The target is a DUF3199 family protein from Eubacteriales, and the sequence shown may be a single domain of it. The binder is a 121-residue nanobody, and the site is a surface of helices and loops mixing acidic and hydrophobic side chains.

Target sequence: MADRPWVTPEEVKEYSEIPAVQQRSDARLTVDIARAEQYVITYTHNSFKEGDLPQAVKTAVLILAEAYGHNSAIAAREVKSETFDDYSYTAETSQISIEALDLAALLDDYVKAEPRNGVTLRMRKL

Starting nanobody: QVQLVESGGGLVQAGGSLRLSCAASGFTFSLHPMRWYRQAPGKEREWVAAIRPFVNSTYYADSVKGRFTISRDNAKNTVYLQMNSLKPEDTAVYYCNVPIFGGYHSSTKYWGQGTQVTVSA

All structures are predicted, and each reported effect rests on a computed assessment of the interface rather than a measurement. Numbering is sequential along each chain, not by an antibody scheme.

At the start, the binder's CDR1 lies against target E14, Y15 and E17. CDR2 reaches target E66, I63 and L106, while CDR3 runs from target K58 toward the N-terminus. Each mutant is compared with the parent sequence, meaning the best design so far.

## Mutant 1

P99V/G103S, in CDR3, ranks higher than the starting design. Binder V99 packs against target E14, which proline only grazed. The backbone hydrogen bond to target K58 passes from binder position 103 to G102, and binder Y104 leaves target D3 for E50 and G51. Replacing a proline and a glycine changes the backbone's preferences, which may let the loop settle better. This becomes the parent sequence.

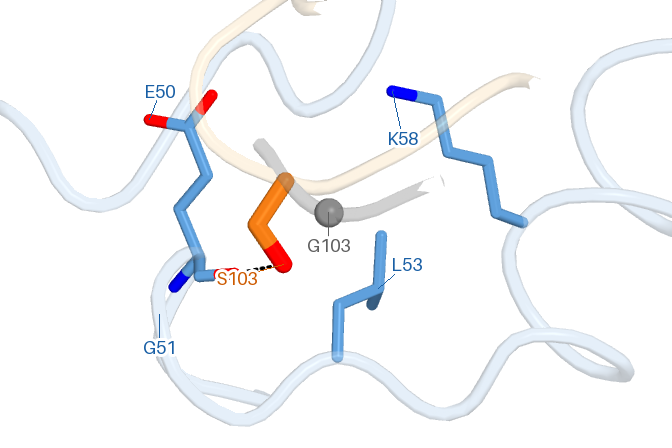
G103S near target E50, G51, L53 and K58, with the old side chain gray, the new one orange and target residues blue. Dashes in these pictures mark polar contacts in a single prediction; the text follows the consensus of the predictions, so the two can differ.

## Mutant 2

F54L/S106T leaves the ranking about the same. In CDR2, leucine keeps phenylalanine's contact with target L106 and adds I63, so this hydrophobic patch appears to accept either. Binder position 106, in CDR3, only brushes target E11 before and after. Neither replacement is kept.

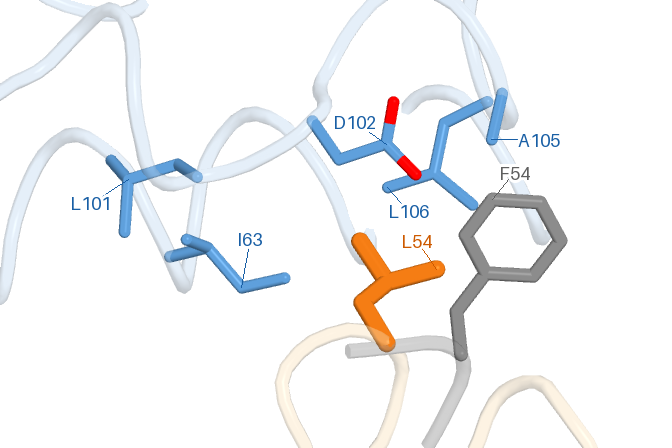
F54L beside target I63, L101, D102, A105 and L106.

## Mutant 3

H32I/V99R/H105W ranks far lower and yields no reliable pose. In the parent sequence, binder H32 (CDR1) grazes target Q55, V99 packs on target E14, and H105 (CDR3) rests on target W6, V7 and T8 while hydrogen bonding to E50. Arginine and tryptophan may be too bulky here, but the three effects cannot be separated. All are discarded.

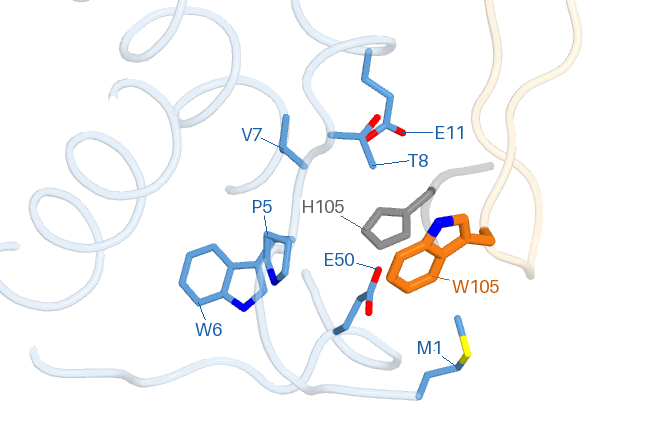
H105W laid onto the earlier design's pose, with target P5, W6, V7, T8 and E50.

## Mutant 4

R35E/V99P is predicted to impair binding severely, with no dependable pose. Binder R35, in CDR1, forms a salt bridge with target E17 and hydrogen bonds to the backbone of target E14 and Y15. Glutamate cannot donate those bonds and would repel E17. Since the starting design docks with P99, the charge reversal is the likelier cause. The parent sequence stays.

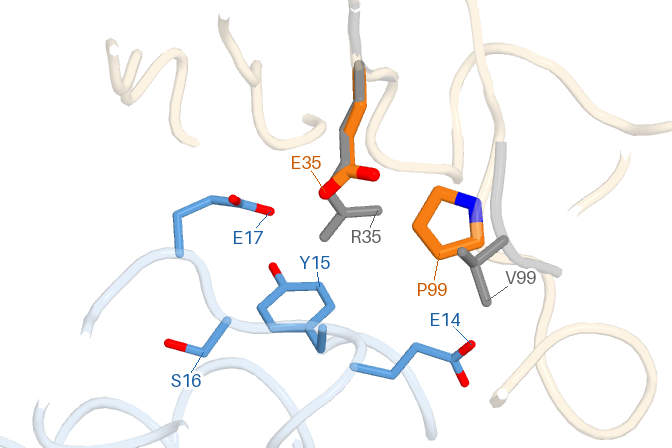
R35E/V99P laid onto the earlier design's pose, with target E14, Y15, S16 and E17.

## Mutant 5

With A50K/P53S, both in CDR2, the modelled interface deteriorates. Lysine packs on target E17 as alanine did, without forming a salt bridge. Serine loses proline's faint contact with target T59, and binder Y104 comes away from target E50 and G51. The added charge seems to earn nothing, and losing proline may loosen the loop. Both are dropped.

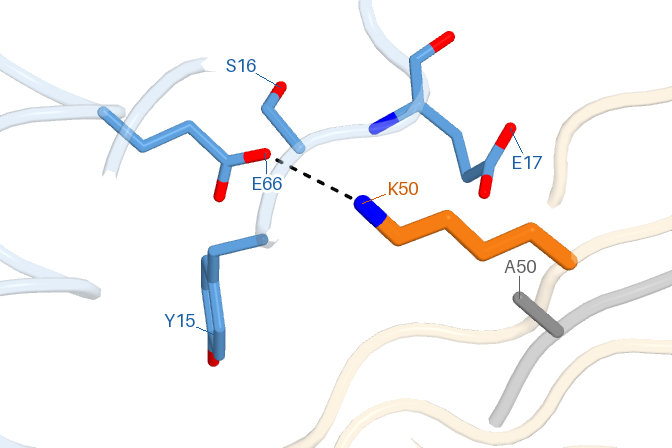
A50K near target Y15, S16, E17 and E66.

## Mutant 6

Computed binding goes down sharply for R35K/F101L, which finds no credible pose. Binder F101, in CDR3, normally nestles among target E11, E14, Y15, K58 and L62, and leucine offers less surface to cover them. Lysine keeps the charge of binder R35 but cannot spread hydrogen bonds as widely. Either loss could be responsible, and the mutant is set aside.

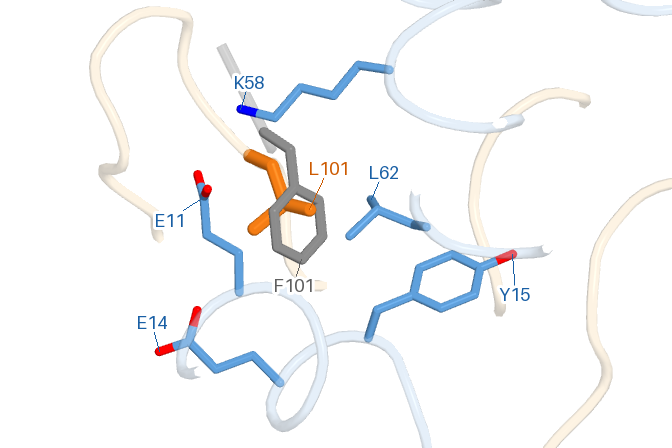
F101L among target E11, E14, Y15, K58 and L62.

## Mutant 7

L31T/A50N/F101S underperforms in silico, and the pose shifts. Binder S101 packs only on target K58 and makes a backbone hydrogen bond to Q55. In CDR1, binder position 31 moves from target Q55, A56 and T59 to Y15 and L106, while binder N50 hardly reaches target E17. The new contacts apparently fail to repay the lost hydrophobic packing, so the parent sequence stands.

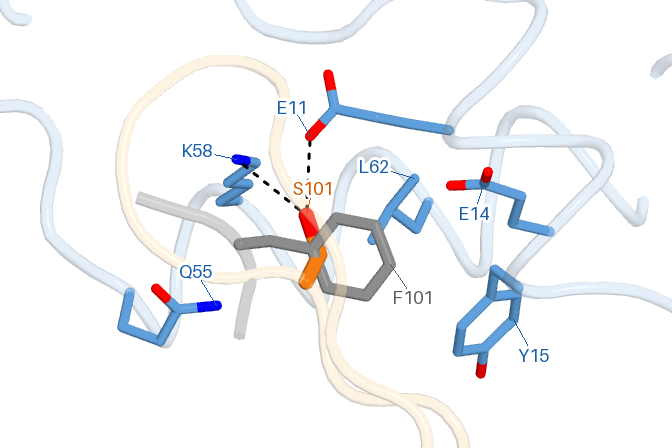
F101S with target E11, E14, Y15, Q55, K58 and L62.

## Mutant 8

Y104L/H105K makes little difference to computed binding. Leucine gives up the tyrosine's contacts with target M1, E50 and G51. Lysine still packs on target W6 and T8, and hydrogen bonds to the backbone of target P5 instead of to E50. The ring at binder position 104 thus looks dispensable. The pair is not carried forward.

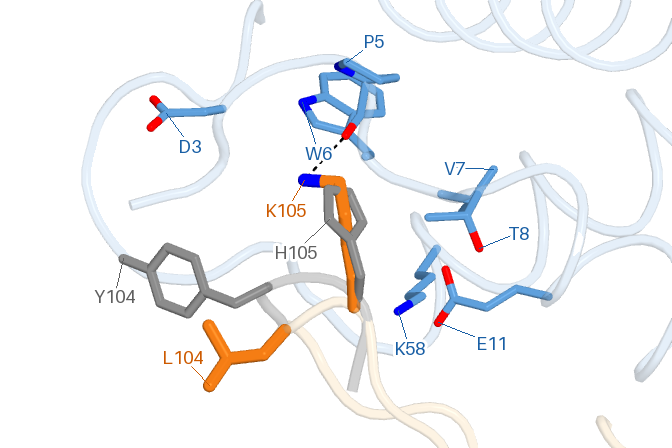
Y104L/H105K near target D3, P5, W6, T8 and K58.

## Mutant 9

R52S/Y104T ranks level with the parent sequence, which is retained. In CDR2, serine loses arginine's packing on target Y15 and its salt bridge with E66. Binder T104 has no lasting target contact either, while binder Y59 picks up target I18. The contacts do not explain why these losses cost so little.

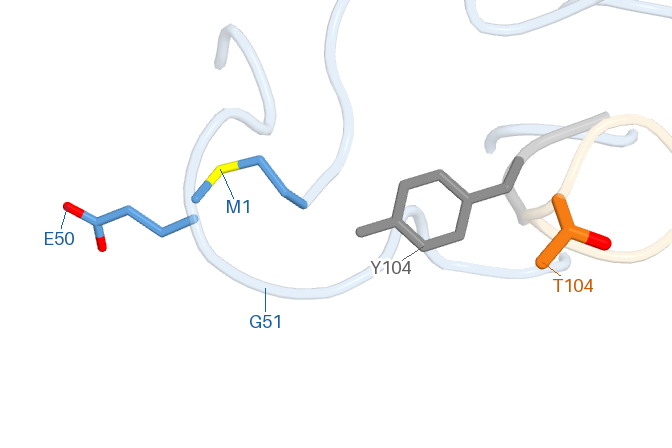
Y104T near target M1, E50 and G51.

## Mutant 10

R52Q/F101L ranks much lower, has no trustworthy pose and is rejected. Glutamine cannot form the salt bridge with target E66, but mutant 9 tolerates losing it. Suspicion therefore falls on removing the binder's aromatic ring beside target Y15 and L62, a replacement shared with mutant 6.

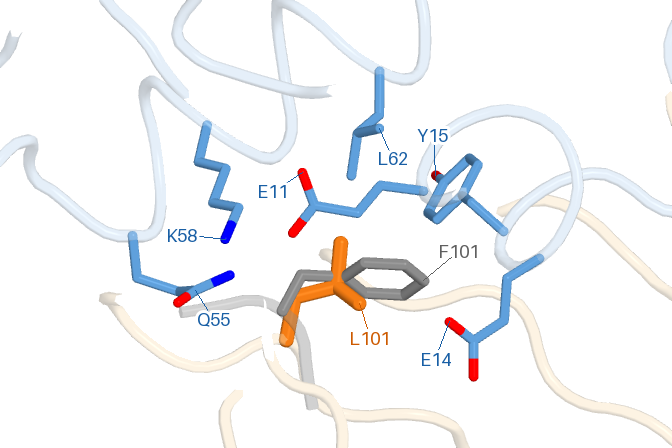
F101L surrounded by target E11, E14, Y15, Q55, K58 and L62.

## Mutant 11

The modelled interface improves with P33A/S106T. In CDR1, alanine touches target Y15 less than proline did, and binder T106 still only skims target E11. Binder R52 gains a salt bridge with target E17, although binder R35 loses its bond to the E14 backbone. As S106T is part of the neutral mutant 2, P33A may be the contributor, perhaps by letting its neighbours adjust. Both enter the parent sequence.

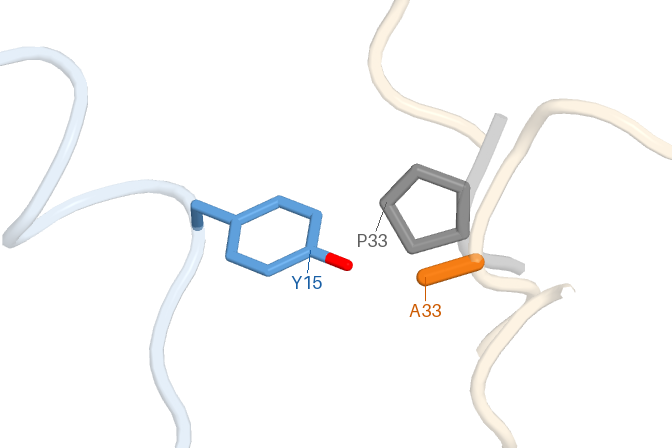
P33A beside target Y15.

## Mutant 12

F54L/Y104Q outperforms the parent sequence in silico and replaces it. Binder L54 packs on target I63 and L106, where phenylalanine lay on A105 and L106. Glutamine keeps the backbone hydrogen bond to target E50 but drops the packing on G51, and binder L31 gains target Q55. Given the neutral mutant 2, any benefit of leucine probably depends on the surrounding sequence.

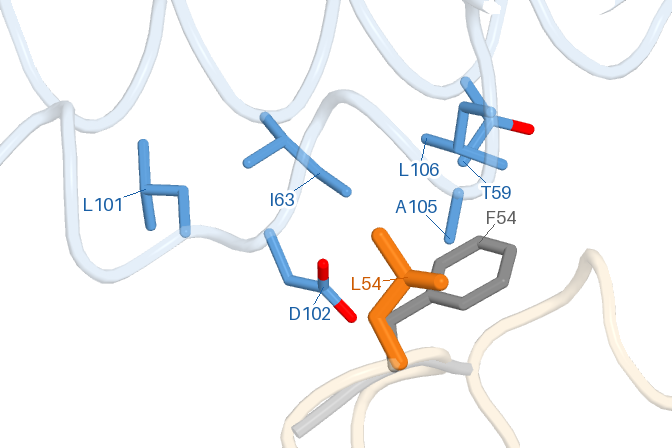
F54L with target T59, I63, L101, D102, A105 and L106.

## Mutant 13

F101N/H105Y is predicted to impair binding greatly, leaving no convincing pose. Small, polar asparagine is a poor substitute for a ring packed against target Y15 and L62. Tyrosine may also crowd the place where binder H105 meets target T8 and E50. Neither is adopted.

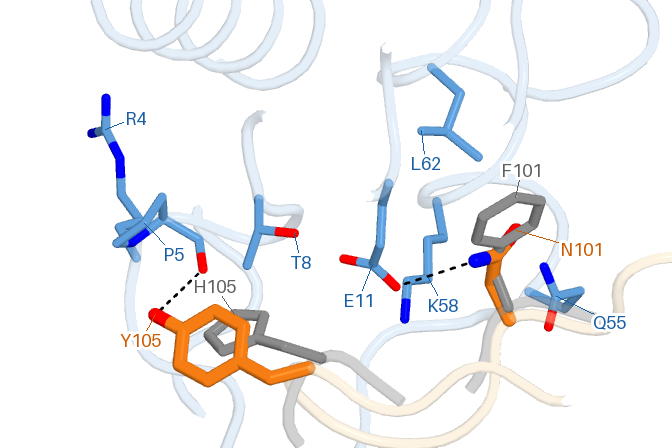
F101N/H105Y near target P5, T8, E11, Q55, K58 and L62.

## Mutant 14

For Q104T/H105P, computed binding goes down. Both binder positions lose their backbone hydrogen bonds to target E50. Threonine bonds to target K58 instead, and proline packs only on T8. Proline, which restricts the loop and cannot donate a hydrogen bond, is the likelier culprit, since T104 is tolerated in mutant 9. The parent sequence is unchanged.

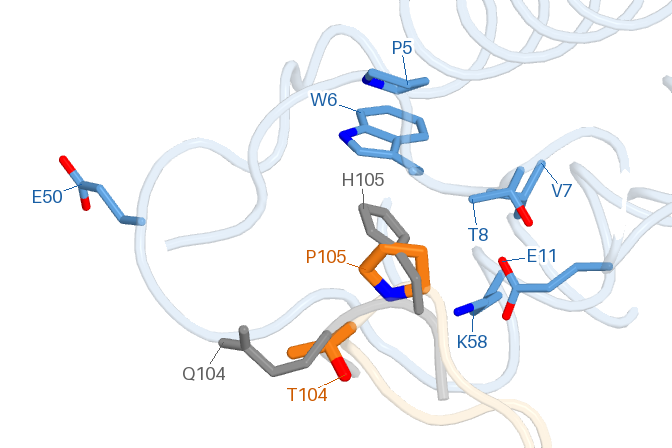
Q104T/H105P near target W6, T8, E50 and K58.

## Mutant 15

The modelled interface deteriorates badly with F101Y/G102L. Tyrosine keeps target K58 and L62 but loses E11, E14 and Y15. Leucine forfeits glycine's backbone hydrogen bond to target K58, and binder Q104 swings toward target D3, P5 and W6. The extra hydroxyl and the bulkier neighbour may both displace the loop. The mutant is discarded.

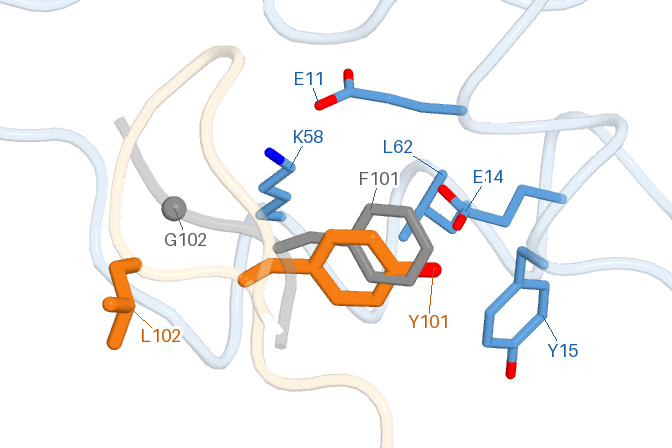
F101Y/G102L with target E11, E14, Y15, K58 and L62.

## Mutant 16

L54F/H105K ranks lower and is not kept. Phenylalanine trades target I63 for A105. Lysine exchanges target E50 for W6 and the P5 backbone, and binder Q104 also loses its bond to target E50. The result fits a preference for leucine at binder position 54 in this background, without isolating it.

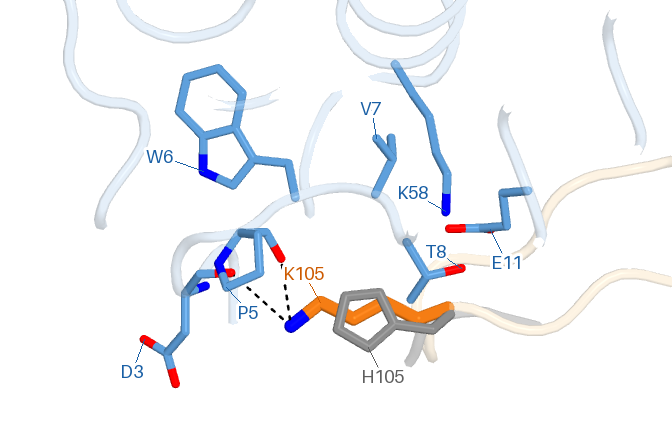
H105K near target P5, W6, V7 and T8.

## Mutant 17

R52K/V55G/Q104T is predicted to improve binding. Lysine keeps the packing on target Y15 and the salt bridge with E66, and swaps the bridge to E17 for a hydrogen bond to the Y15 backbone. Binder G55 (CDR2) and T104 make no steady target contact, while binder P53 now packs on target Y15 and T59. Glycine's flexibility may help CDR2 sit closer. All three join the parent sequence.

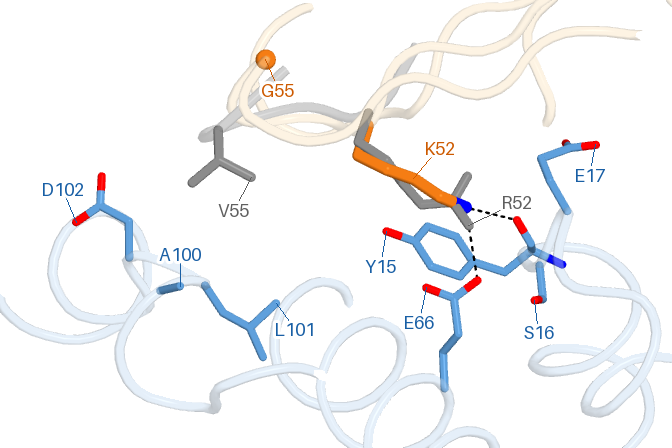
R52K/V55G with target Y15, E17, E66, A100, L101 and D102.

## Mutant 18

P53A/F101Y underperforms by a wide margin in silico. Alanine only grazes target Y15 and T59, where proline packed. Tyrosine hydrogen bonds to the target Y15 backbone and gains K58 but loses E14. As in mutant 15, the hydroxyl may fit poorly, though losing proline could contribute. Both are rejected.

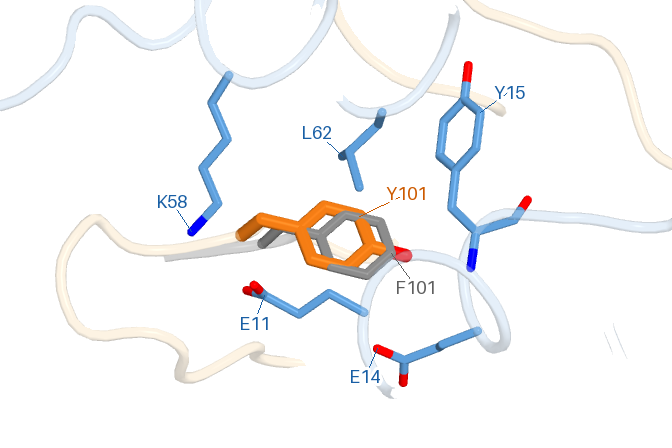
F101Y among target E11, E14, Y15, K58 and L62.

## The resulting design

The best design is mutant 17, which carries P33A/R52K/F54L/V55G/P99V/G103S/Y104T/S106T. It ranks far higher than the start, and its interface is predicted with confidence.

Final nanobody: QVQLVESGGGLVQAGGSLRLSCAASGFTFSLHAMRWYRQAPGKEREWVAAIKPLGNSTYYADSVKGRFTISRDNAKNTVYLQMNSLKPEDTAVYYCNVVIFGSTHTSTKYWGQGTQVTVSA

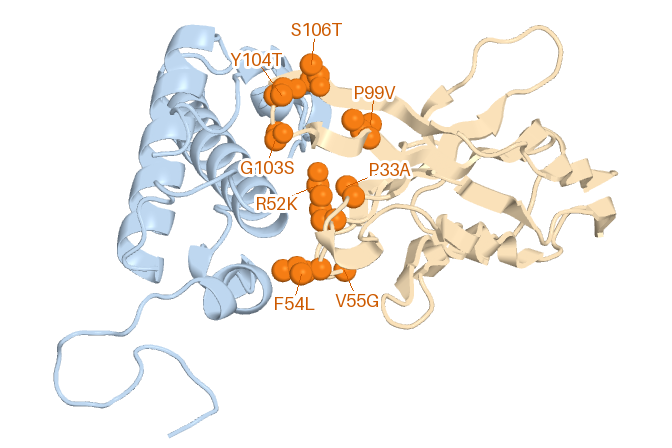
The whole final complex, with the target pale blue, the binder pale orange and side chains that differ from the start as orange spheres.

## What this target wants

The predictions favor a binder built around target E14, Y15 and E17. Binder F101 supplies a nonpolar ring against target E11, E14, Y15 and L62, and binder R35 pairs with target E17 while hydrogen bonding to the Y15 backbone. Every mutant altering either ranks lower, although always alongside other replacements.

In CDR2, the predictions favor a small residue at position 50, proline at 53 against target Y15 and T59, leucine at 54 on the hydrophobic patch around target L106, and glycine at 55. Binder K52 suits target E66, though that salt bridge appears optional. In CDR3 they favor valine at 99 against target E14, glycine at 102 for the backbone bond to target K58, and histidine at 105 against target W6 and T8. Binder position 104 is permissive and needs no aromatic ring.

They disfavor an acid facing target E17, smaller or more polar side chains at binder position 101, added bulk at 99 or 102, and large aromatics or proline at 105.